Q: One tryptophan stands out in this site, on a helix late in the target's chain. What surrounds it, and what does the antibody Fv start with?
Target, a DNA-packaging protein from Hyphomicrobiales: MTNIVTIVEAKAHLNITDDADDALISSKVEAAEAFVGRWTLLPLASMATVPADLRQAVLMLTGHFYENREATLVGVSADEVPFGVWDLINPHREWSF
Starting heavy-chain and light-chain variable domains: VH: EVQLVESGGGLVQPGGSLRLSCAASGFPFNFISMNWVRQAPGKGLEWVSYIDPGGSEIYYADSVKGRFTISRDNAKNSLYLQMNSLRAEDTAVYYCARAKVFLVALFFHEALGYWGQGTLVTVSS VL: DIVMTQSPLSLPVTPGEPASISCRSSQSVVDDNGFNLLDWYLQKPGQSPQLLIYLASLRDSGVPDRFSGSGSGTDFTLKISRVEAEDVGVYYCMQSYDGSTFGQGTRLEIK

Predicted starting complex, target first:
């Protein structure tokens, strides 16, 4: 797995300064990147430069998944995704296709 | 709040046509796969058709292939079912059904998580 | 086409007692990732269907924990540990491995 958002970026977004949850945070970044990438025409890893709004969508979802840890173990519904995440993804569906 | 409202049902003669519509609101329609499911009076559920968010992946039940056409207009948040060459066995309540998308262990699954109230189509002489 | 066969088709149950509904597919509904693409729905009298269980065993949000799903491959079971009056209706399994196909339904009734 290749993370487009680094652990450092994710921790900065979450305002986390120690390393205790690094494995957990990395797994949530992975889940968030998978979620966002479902909606783009190209995989995030295939983009030469990941747009800033897609990065922000991944960061917001990572925060959501981190605060709601059970969702990514049992399953997360698209209906649980913060509304602002959809607004960040939407331009890249039409653009990417 | 997710809302799905079907319309366009009615009485039609065999061989006739109808176009069903489903008005969607309360969710990002252009990200979500949509389905039609029907239920003949007193009978069980029968999946009819599927369309992906972009409109490029479309599937039909064998019972309707060649006669029904599913489509969507993402700008209008609307799903459609064009039904041609109607037969008596097409008589049913037709449900608009929205995919509910689950992420489980980095994989996606879609289930029919939201359903409209249905619209009745009666095909009779 | 994958045929989904449910049994029993009619299931009278005394309130407070368990209920078990079987669903069998004519071929495997397991995807390349090992997931059973099998969902369970309930249609209460006069209502539209509602999702209960997805991926054979996972409950949708808001579904009581007295409902559980199990099974793999071609054989699946929905169980209700203690039937309540509100559980009355018709239960359907559905595969989504190749197109989508519902079982014929199991009518759960209070006797």
């Amino acid at each position: 797995m290749t993370n487009i958002v680094t652990i450092v970026e994710a921790k900065a977004h979450l305002n986390i300064t120690d390393d205790a949850d690094d494995a957990l945070i990395s797994s949530k970044v992975e889940a968030a990147e998978a979620f966002v990438g479902r909606w783009t025409l190209l995989p995030l890893a295939s983009m030469a430069t990941v747009p800033a709004d897609l990065r922000q969508a991944v960061l917001m979802l990572t925060g959501h998944f981190y605060e709601n840890r059970e969702a990514t173990l049992v399953g997360v519904s698209a209906d649980e995704v913060p509304f602002g995440v959809w607004d960040l993804i939407n331009p890249h569906r039409e653009w990417s296709f | 709040e997710v809302q799905l409202v079907e319309s366009g049902g009615g009485l039609v003669q065999p061989g006739g046509s109808l176009r069903l519509s489903c008005a969607a609101s309360g969710f990002p329609f252009n990200f979500i796969s949509m389905n039609w499911v029907r239920q003949a009076p007193g009978k069980g559920l029968e999946w009819v058709s599927y369309i992906d968010p972009g409109g490029s992946e479309i599937y039909y039940a064998d019972s309707v292939k060649g006669r029904f056409t599913i489509s969507r207009d993402n700008a209008k948040n609307s799903l459609y079912l064009q039904m041609n060459s109607l037969r008596a066995e097409d008589t049913a309540v037709y449900y608009c059904a929205r995919a509910k998308v689950f992420l489980v262990a980095l994989f996606f699954h879609e289930a029919l998580g939201y359903w409209g109230q249905g619209t009745l189509v009666t095909v009779s002489s | 086409d994958i045929v989904m066969t449910q049994s029993p088709l009619s299931l009278p149950v005394t309130p407070g007692e368990p209920a078990s509904i079987s669903c069998r597919s004519s071929q495997s509904v397991v995807d390349d990732n090992g997931f059973n693409l099998l969902d369970w729905y309930l249609q209460k009298p006069g209502q539209s269907p509602q999702l209960l269980i997805y991926l054979a065993s996972l409950r949708d949000s808001g579904v009581p924990d007295r409902f559980s799903g199990s099974g793999s491959g071609t054989d699946f079971t929905l169980k209700i540990s203690r039937v309540e009056a509100e559980d009355v209706g018709v239960y359907y399994c559905m595969q989504s491995y190749d197109g989508s196909t519902f079982g014929q339904g199991t009518r759960l009734e209070i006797k």

A: The tryptophan is target W86. Heavy-chain P28 and F31, in the H1 loop, pack on it, and F31 also reaches W39, I89, N90 and R93. Heavy-chain N30 hydrogen-bonds to N90. From the H3 loop, L103 and F108 pack around F35, R98 and E110 form salt bridges with D79 and R38, and Y114 hydrogen-bonds to D79. Numbering runs sequentially along each chain. Structures and outcomes here are all computed, not measured. The start is the first reference.

Q: Take heavy-chain P53→T/F108→L, in H2 and H3. How does that candidate do?

A: It is predicted to bind worse, so the start remains the reference. P53 only grazes target R93, and F108 packs on A34, F35 and R38; neither replacement is placed confidently. Leucine has no aromatic ring to spread over that patch, a likely cost, though the two changes are not separated.

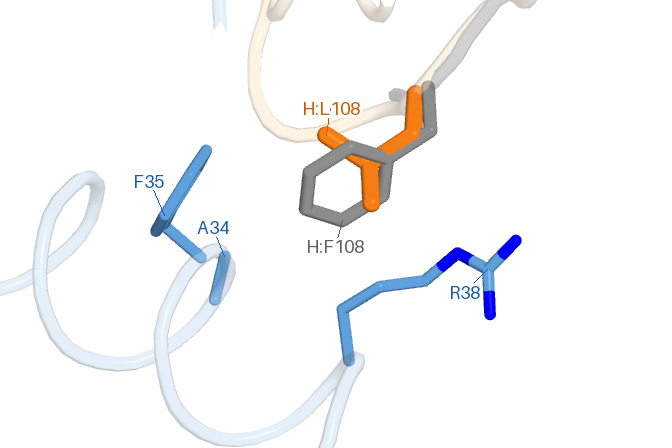
Heavy-chain F108→L, with the old side chain gray, the new one orange and target A34, F35 and R38 blue. In every panel, a dashed line is a polar contact in that particular model; the description keeps to bonds found in a majority of the models.

Q: Next, heavy-chain I32→F/F102→E, in H1 and H3?

A: The modelled interaction gets stronger, and this candidate becomes the reference. I32 has no steady contact, whereas F32 packs on target A78 and W86. E102 still packs on S77, as F102 did. An aromatic side chain beside W86 plausibly helps, but the pair was changed together.

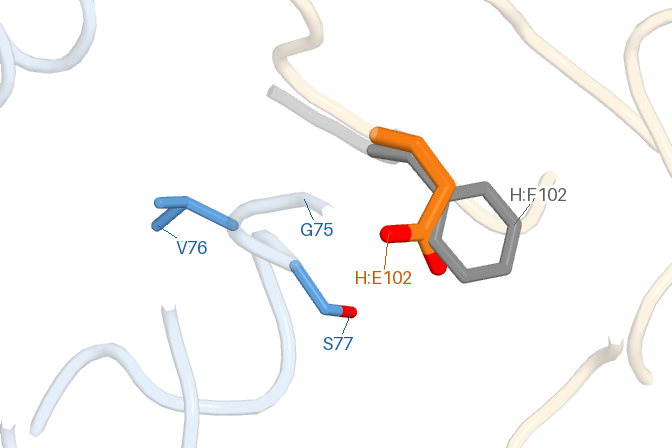
Heavy-chain F102→E near target G75, V76 and S77.

Q: What about heavy-chain L106→V in H3, on its own?

A: This candidate scores below the reference in the predictions, and the reference stands. L106 packs on target E30; V106 keeps that contact and adds A34. The contacts therefore don't explain the drop.

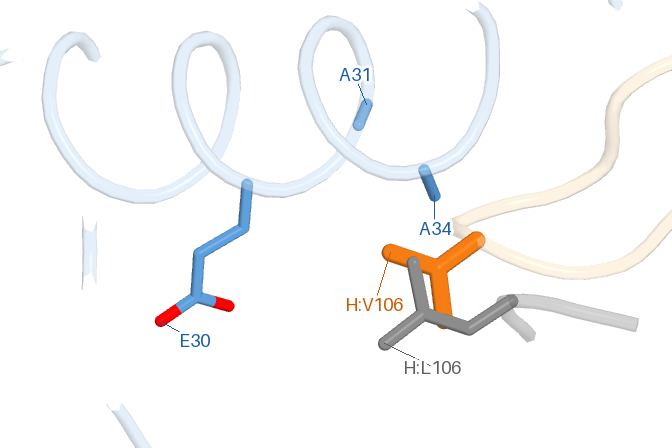
Heavy-chain L106→V beside target E30, A31 and A34.

Q: And heavy-chain F32→R/F108→L with light-chain L58→F, in the L2 loop?

A: Predicted binding is far worse, and the reference is unchanged. F32 packs on target A78 and W86, F108 on A34, F35 and R38, and light-chain L58 on V74. None of the three new side chains is confidently positioned. Putting a charge where an aromatic ring met W86 may be part of the problem, but the shares can't be divided.

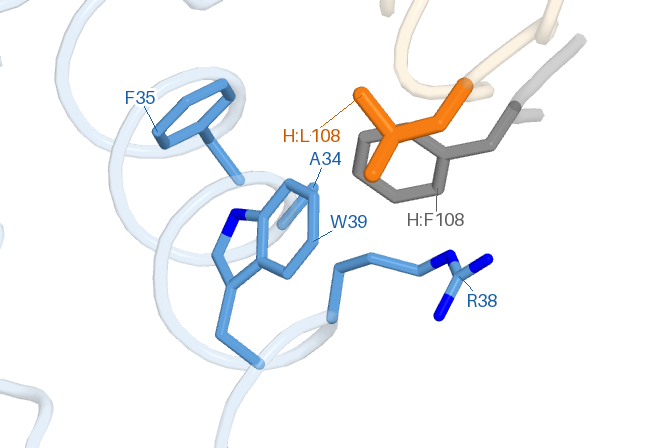
Heavy-chain F108→L with target A34, F35, R38 and W39.

Q: Heavy-chain G54→L, in H2?

A: It scores above the reference in the predictions and replaces it. Glycine has no side chain to offer and makes no steady contact; L54 packs on target R93. As this is a single change, the predicted gain belongs to it, probably through added nonpolar contact with the arginine's carbon chain.

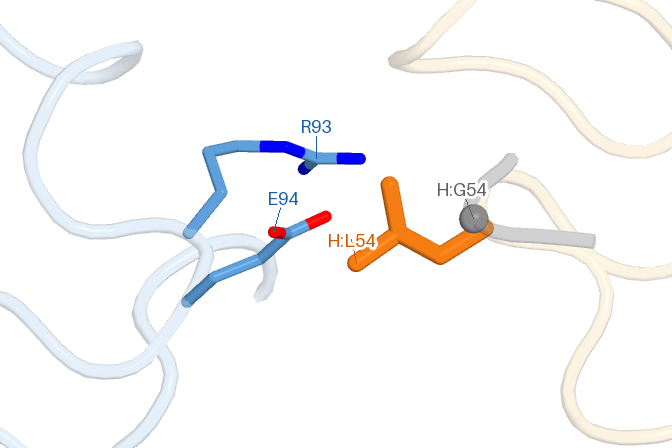
Heavy-chain G54→L near target R93 and E94.

Q: Now heavy-chain F31→W/E102→F/E110→D, one in H1 and two in H3?

A: The modelled interaction gets weaker, so the reference is kept. W31 still packs on target W39, W86, I89 and R93, and now hydrogen-bonds to N90. F102 stays on S77, and D110 keeps the salt bridge with R38. Meanwhile heavy-chain N30 loses its hydrogen bond to N90, perhaps because tryptophan is bulkier. No single change can be blamed.

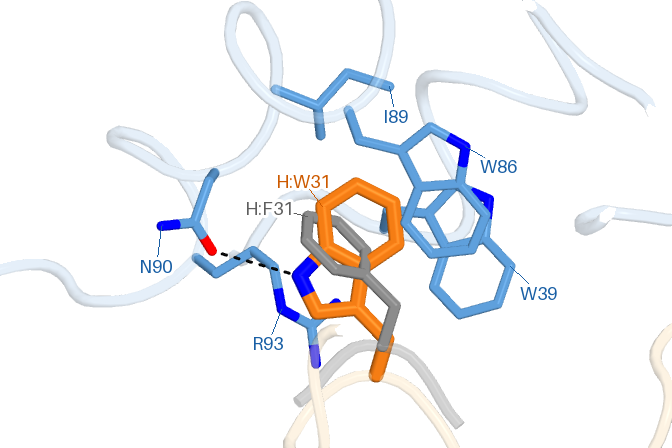
Heavy-chain F31→W among target W39, W86, I89, N90 and R93.

Q: How does heavy-chain L106→V fare now that L54 is in place?

A: Worse than the reference again, by prediction, and it is not carried forward. V106 packs on target E30 and A34, where L106 touches only E30. Heavy-chain L103 gives up its contact with A34, while E102 gains a hydrogen bond to the backbone of S77. This mixed exchange doesn't clearly account for the result.

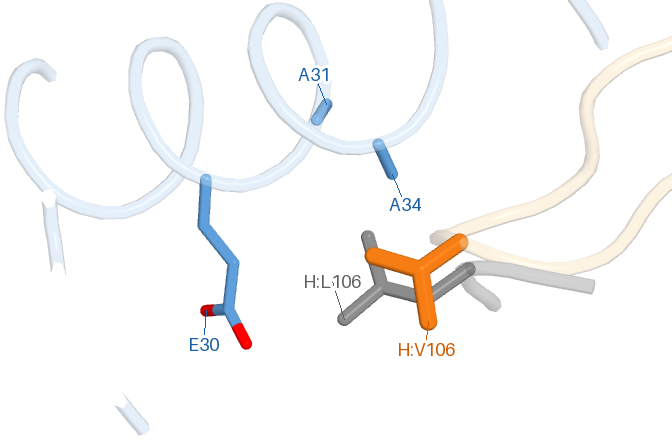
Heavy-chain L106→V, again with target E30, A31 and A34.

Q: Heavy-chain P53→D/E102→F/L106→V, in H2 and H3?

A: This candidate is predicted to bind better and becomes the reference. P53 only brushes target R93, while D53 forms a salt bridge with it. F102 remains on S77, V106 packs on E30 and A34, and L103 trades A34 for F65. Light-chain Y54 gains a hydrogen bond to the backbone of V74. The new pairing of opposite charges is a reasonable explanation, though the three changes are not isolated.

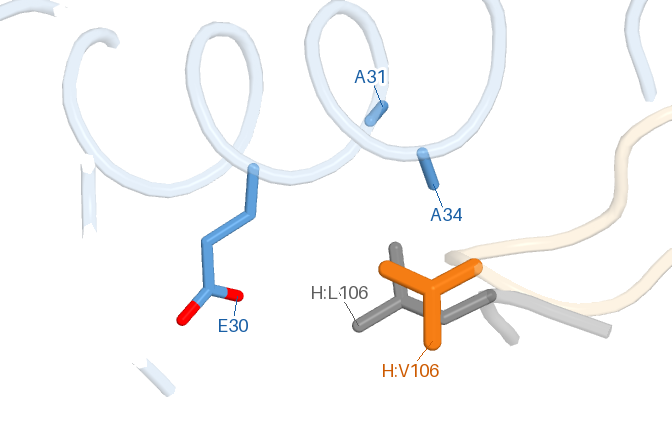
Heavy-chain L106→V in the triple change, with target E30, A31 and A34.

Q: Heavy-chain F31→L with light-chain Y54→W, a framework position?

A: Predicted binding falls a long way, and the reference holds. F31 packs on target W39, W86, I89, N90 and R93, and light-chain Y54 hydrogen-bonds to the backbone of V74. Neither new side chain has a reliable position in the model. Leucine's lack of an aromatic ring between two tryptophans probably hurts, but the light-chain change may contribute.

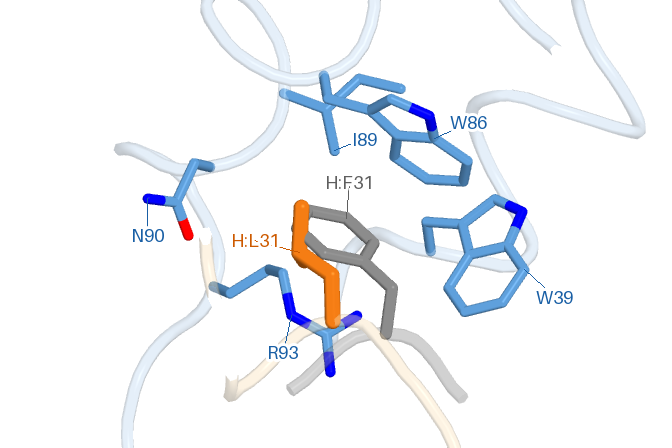
Heavy-chain F31→L with target W39, W86, I89, N90 and R93.

Q: Heavy-chain F32→L/F108→Y, in H1 and H3?

A: This scores far below the reference in the predictions, so nothing is carried forward. L32 only skims target W86 and no longer packs on A78. Y108 packs on F35 and W39 and hydrogen-bonds to R38, but loses A34. The whole binding pose shifts, and heavy-chain R98 swaps D79 for E80. With that much movement, neither change can be judged alone; tyrosine's added polarity may suit this greasy patch poorly.

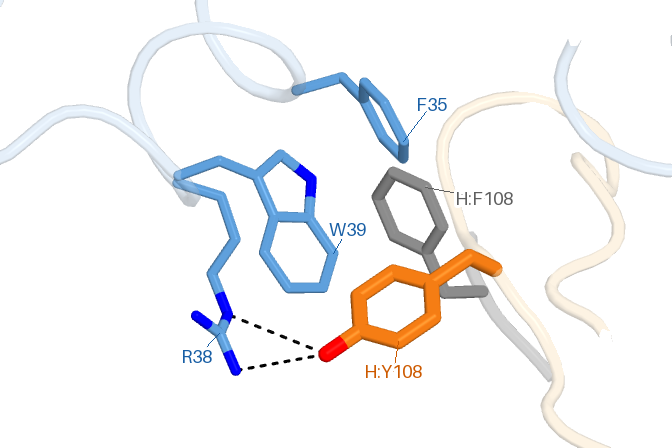
Heavy-chain F108→Y near target F35, R38 and W39, with the old binder laid onto the new pose.

Q: Heavy-chain L103→I alone, in H3?

A: The modelled interaction weakens, and the reference stays. L103 packs on target A31, F35 and F65; I103 keeps F35, gains V76 and loses the other two. The backbone hydrogen bond with V76 survives. Isoleucine is the same size but branches differently, so shape is the likely issue.

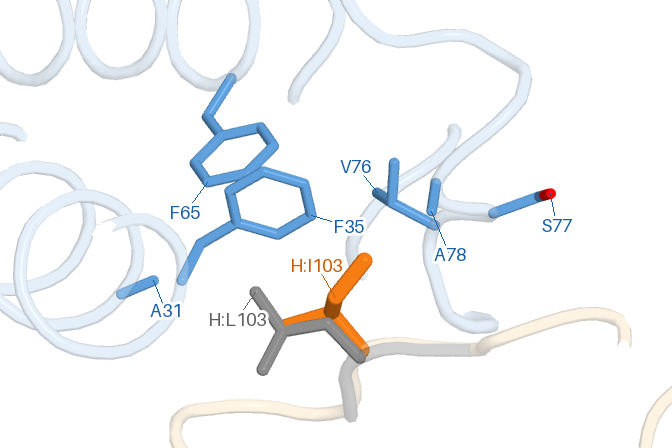
Heavy-chain L103→I with target A31, F35, F65, V76, S77 and A78.

Q: Heavy-chain L54→V/L103→F/Y114→M, in H2 and H3?

A: It is predicted to bind far worse, and the reference is retained. V54 merely grazes target R93, and F103 packs on F35 and R38 but leaves A31 and F65. M114 has no steady contact, whereas Y114 packs on and hydrogen-bonds to D79. Methionine cannot replace that hydrogen bond, one probable loss among three changes.

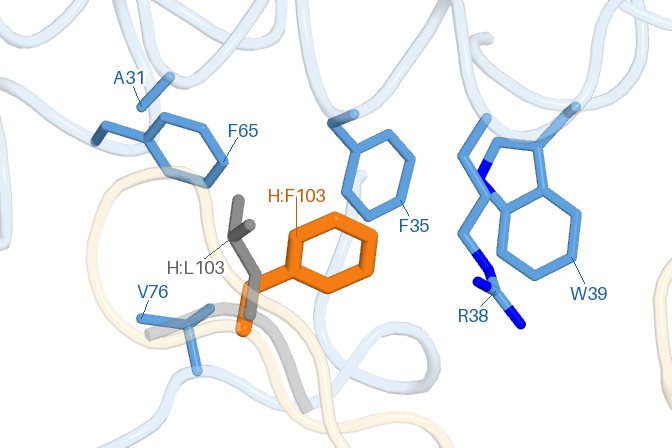
Heavy-chain L103→F with target A31, F35, R38, W39, F65 and V76.

Q: Heavy-chain F32→Q/R98→N/F108→L, in H1 and H3?

A: Far worse again in the predictions, leaving the reference in place. Q32 just grazes target F83 and W86, N98 loses the salt bridge with D79, and L108 keeps only F35. The pose shifts, and heavy-chain V101 loses its backbone hydrogen bond with A78. Asparagine carries no charge to pair with D79, which likely matters, but the combination hides each change's share.

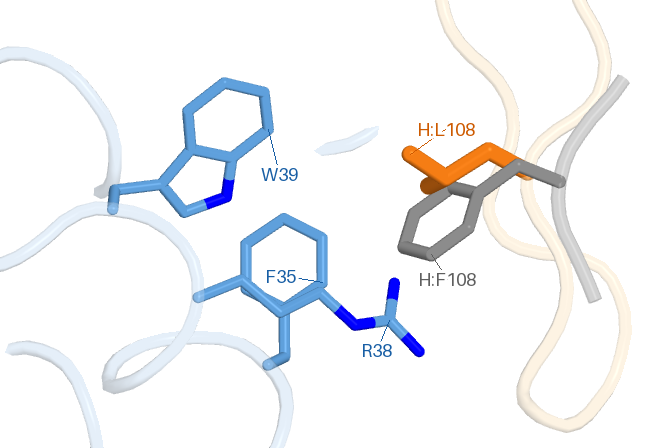
Heavy-chain F108→L near target F35, R38 and W39, with the old binder laid onto the new pose.

Q: Heavy-chain D53→P/A105→G/F108→L, in H2 and H3?

A: This candidate scores much lower than the reference by prediction and is set aside. P53 no longer forms the salt bridge with target R93. Position 105 only skims A31 either way, and L108 holds R38 but not A34 or F35. Losing the negative charge opposite R93 is a plausible cost, though not an isolated one.

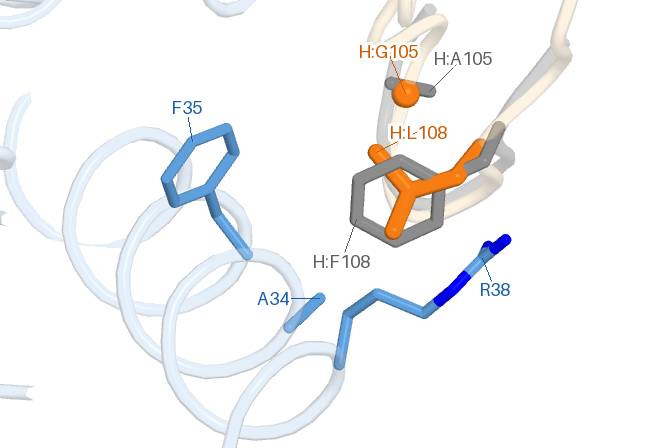
Heavy-chain F108→L and A105→G with target A34, F35 and R38.

Q: Heavy-chain N30→L/L103→V/F108→N, in H1 and H3?

A: The modelled interaction becomes far weaker, and the reference is unchanged. L30 loses the hydrogen bond to target N90, though its backbone still bonds to R93. V103 drops A31 but keeps F35 and F65, while N108 retains only R38. Small, polar asparagine is a poor stand-in for an aromatic ring there, but all three changes may contribute.

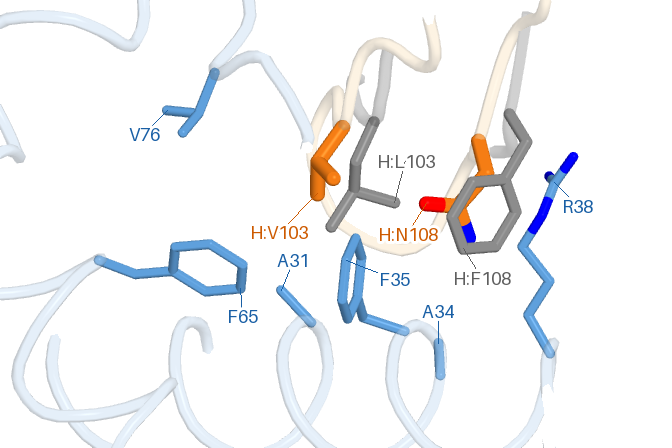
Heavy-chain L103→V and F108→N with target A31, A34, F35, R38, F65 and V76.

Q: Heavy-chain P28→A/D53→Y/Y114→I, across H1, H2 and H3?

A: Predicted binding is far worse, and the reference remains. A28 no longer packs on target W86, Y53 only brushes R38, W39, R93 and E94, and I114 loses D79. Tyrosine lacks the charge that lets D53 pair with R93, a likely contributor alongside the other two losses.

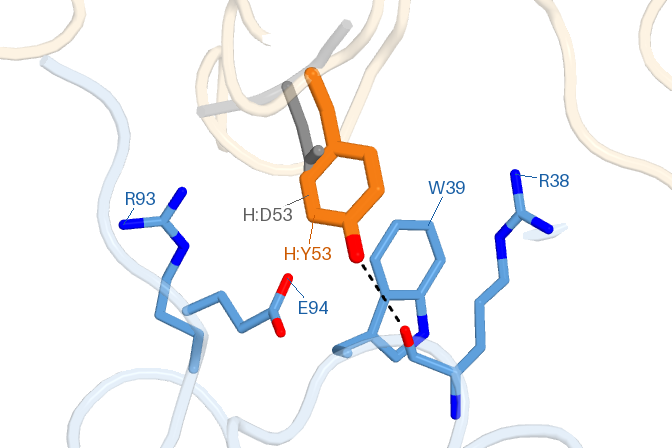
Heavy-chain D53→Y with target R38, W39, R93 and E94.

Q: Which candidate is best overall, and how does it differ from the start?

A: The best is the reference that came from P53→D/E102→F/L106→V. Against the start it carries heavy-chain I32→F, P53→D, G54→L and L106→V; position 102 is phenylalanine again. It is predicted to bind far better than the start, with a confidently modelled interface.
Final heavy-chain and light-chain variable domains: VH: EVQLVESGGGLVQPGGSLRLSCAASGFPFNFFSMNWVRQAPGKGLEWVSYIDDLGSEIYYADSVKGRFTISRDNAKNSLYLQMNSLRAEDTAVYYCARAKVFLVAVFFHEALGYWGQGTLVTVSS VL: DIVMTQSPLSLPVTPGEPASISCRSSQSVVDDNGFNLLDWYLQKPGQSPQLLIYLASLRDSGVPDRFSGSGSGTDFTLKISRVEAEDVGVYYCMQSYDGSTFGQGTRLEIK

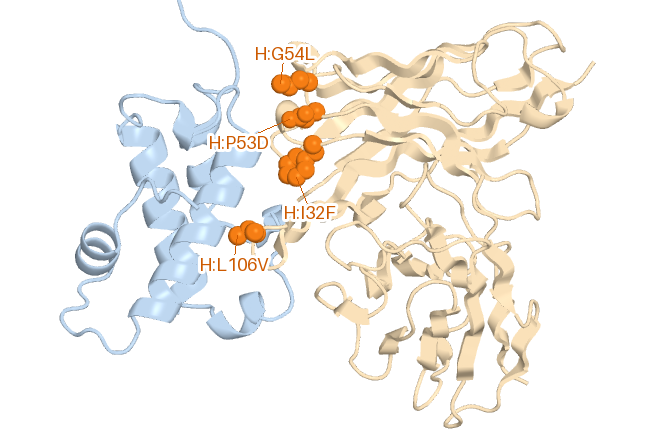
The whole final complex, target pale blue and binder pale orange, with side chains that differ from the start as orange spheres.

Q: So what does this target want from a binder?

A: The predictions favor aromatic side chains at heavy-chain 31 and 32, around target W39, A78 and W86. Phenylalanine is favored at 108, against A34, F35 and R38; leucine, tyrosine and asparagine all appear only in weaker candidates, always with other changes. At 103, leucine is the clearest preference: isoleucine alone is worse, and valine and phenylalanine fall in poor combinations.

Charge and polarity matter at the edges. Aspartate at 53 suits R93, arginine at 98 suits D79, an acid at 110 can pair with R38, and tyrosine at 114 reaches D79. N30 offers N90 a hydrogen bond. These preferences rest on combined changes or on contacts alone. Leucine at 54 has firmer support, since its gain over glycine is isolated.

Position 106 stays uncertain: valine is worse alone in two earlier backgrounds, yet sits in the best design. Position 102 is also unsettled, as phenylalanine and glutamate both pack on S77. What the predictions advise against is trimming or charging the aromatic H1 contacts, reshaping L103, or removing the charges that face R93 and D79.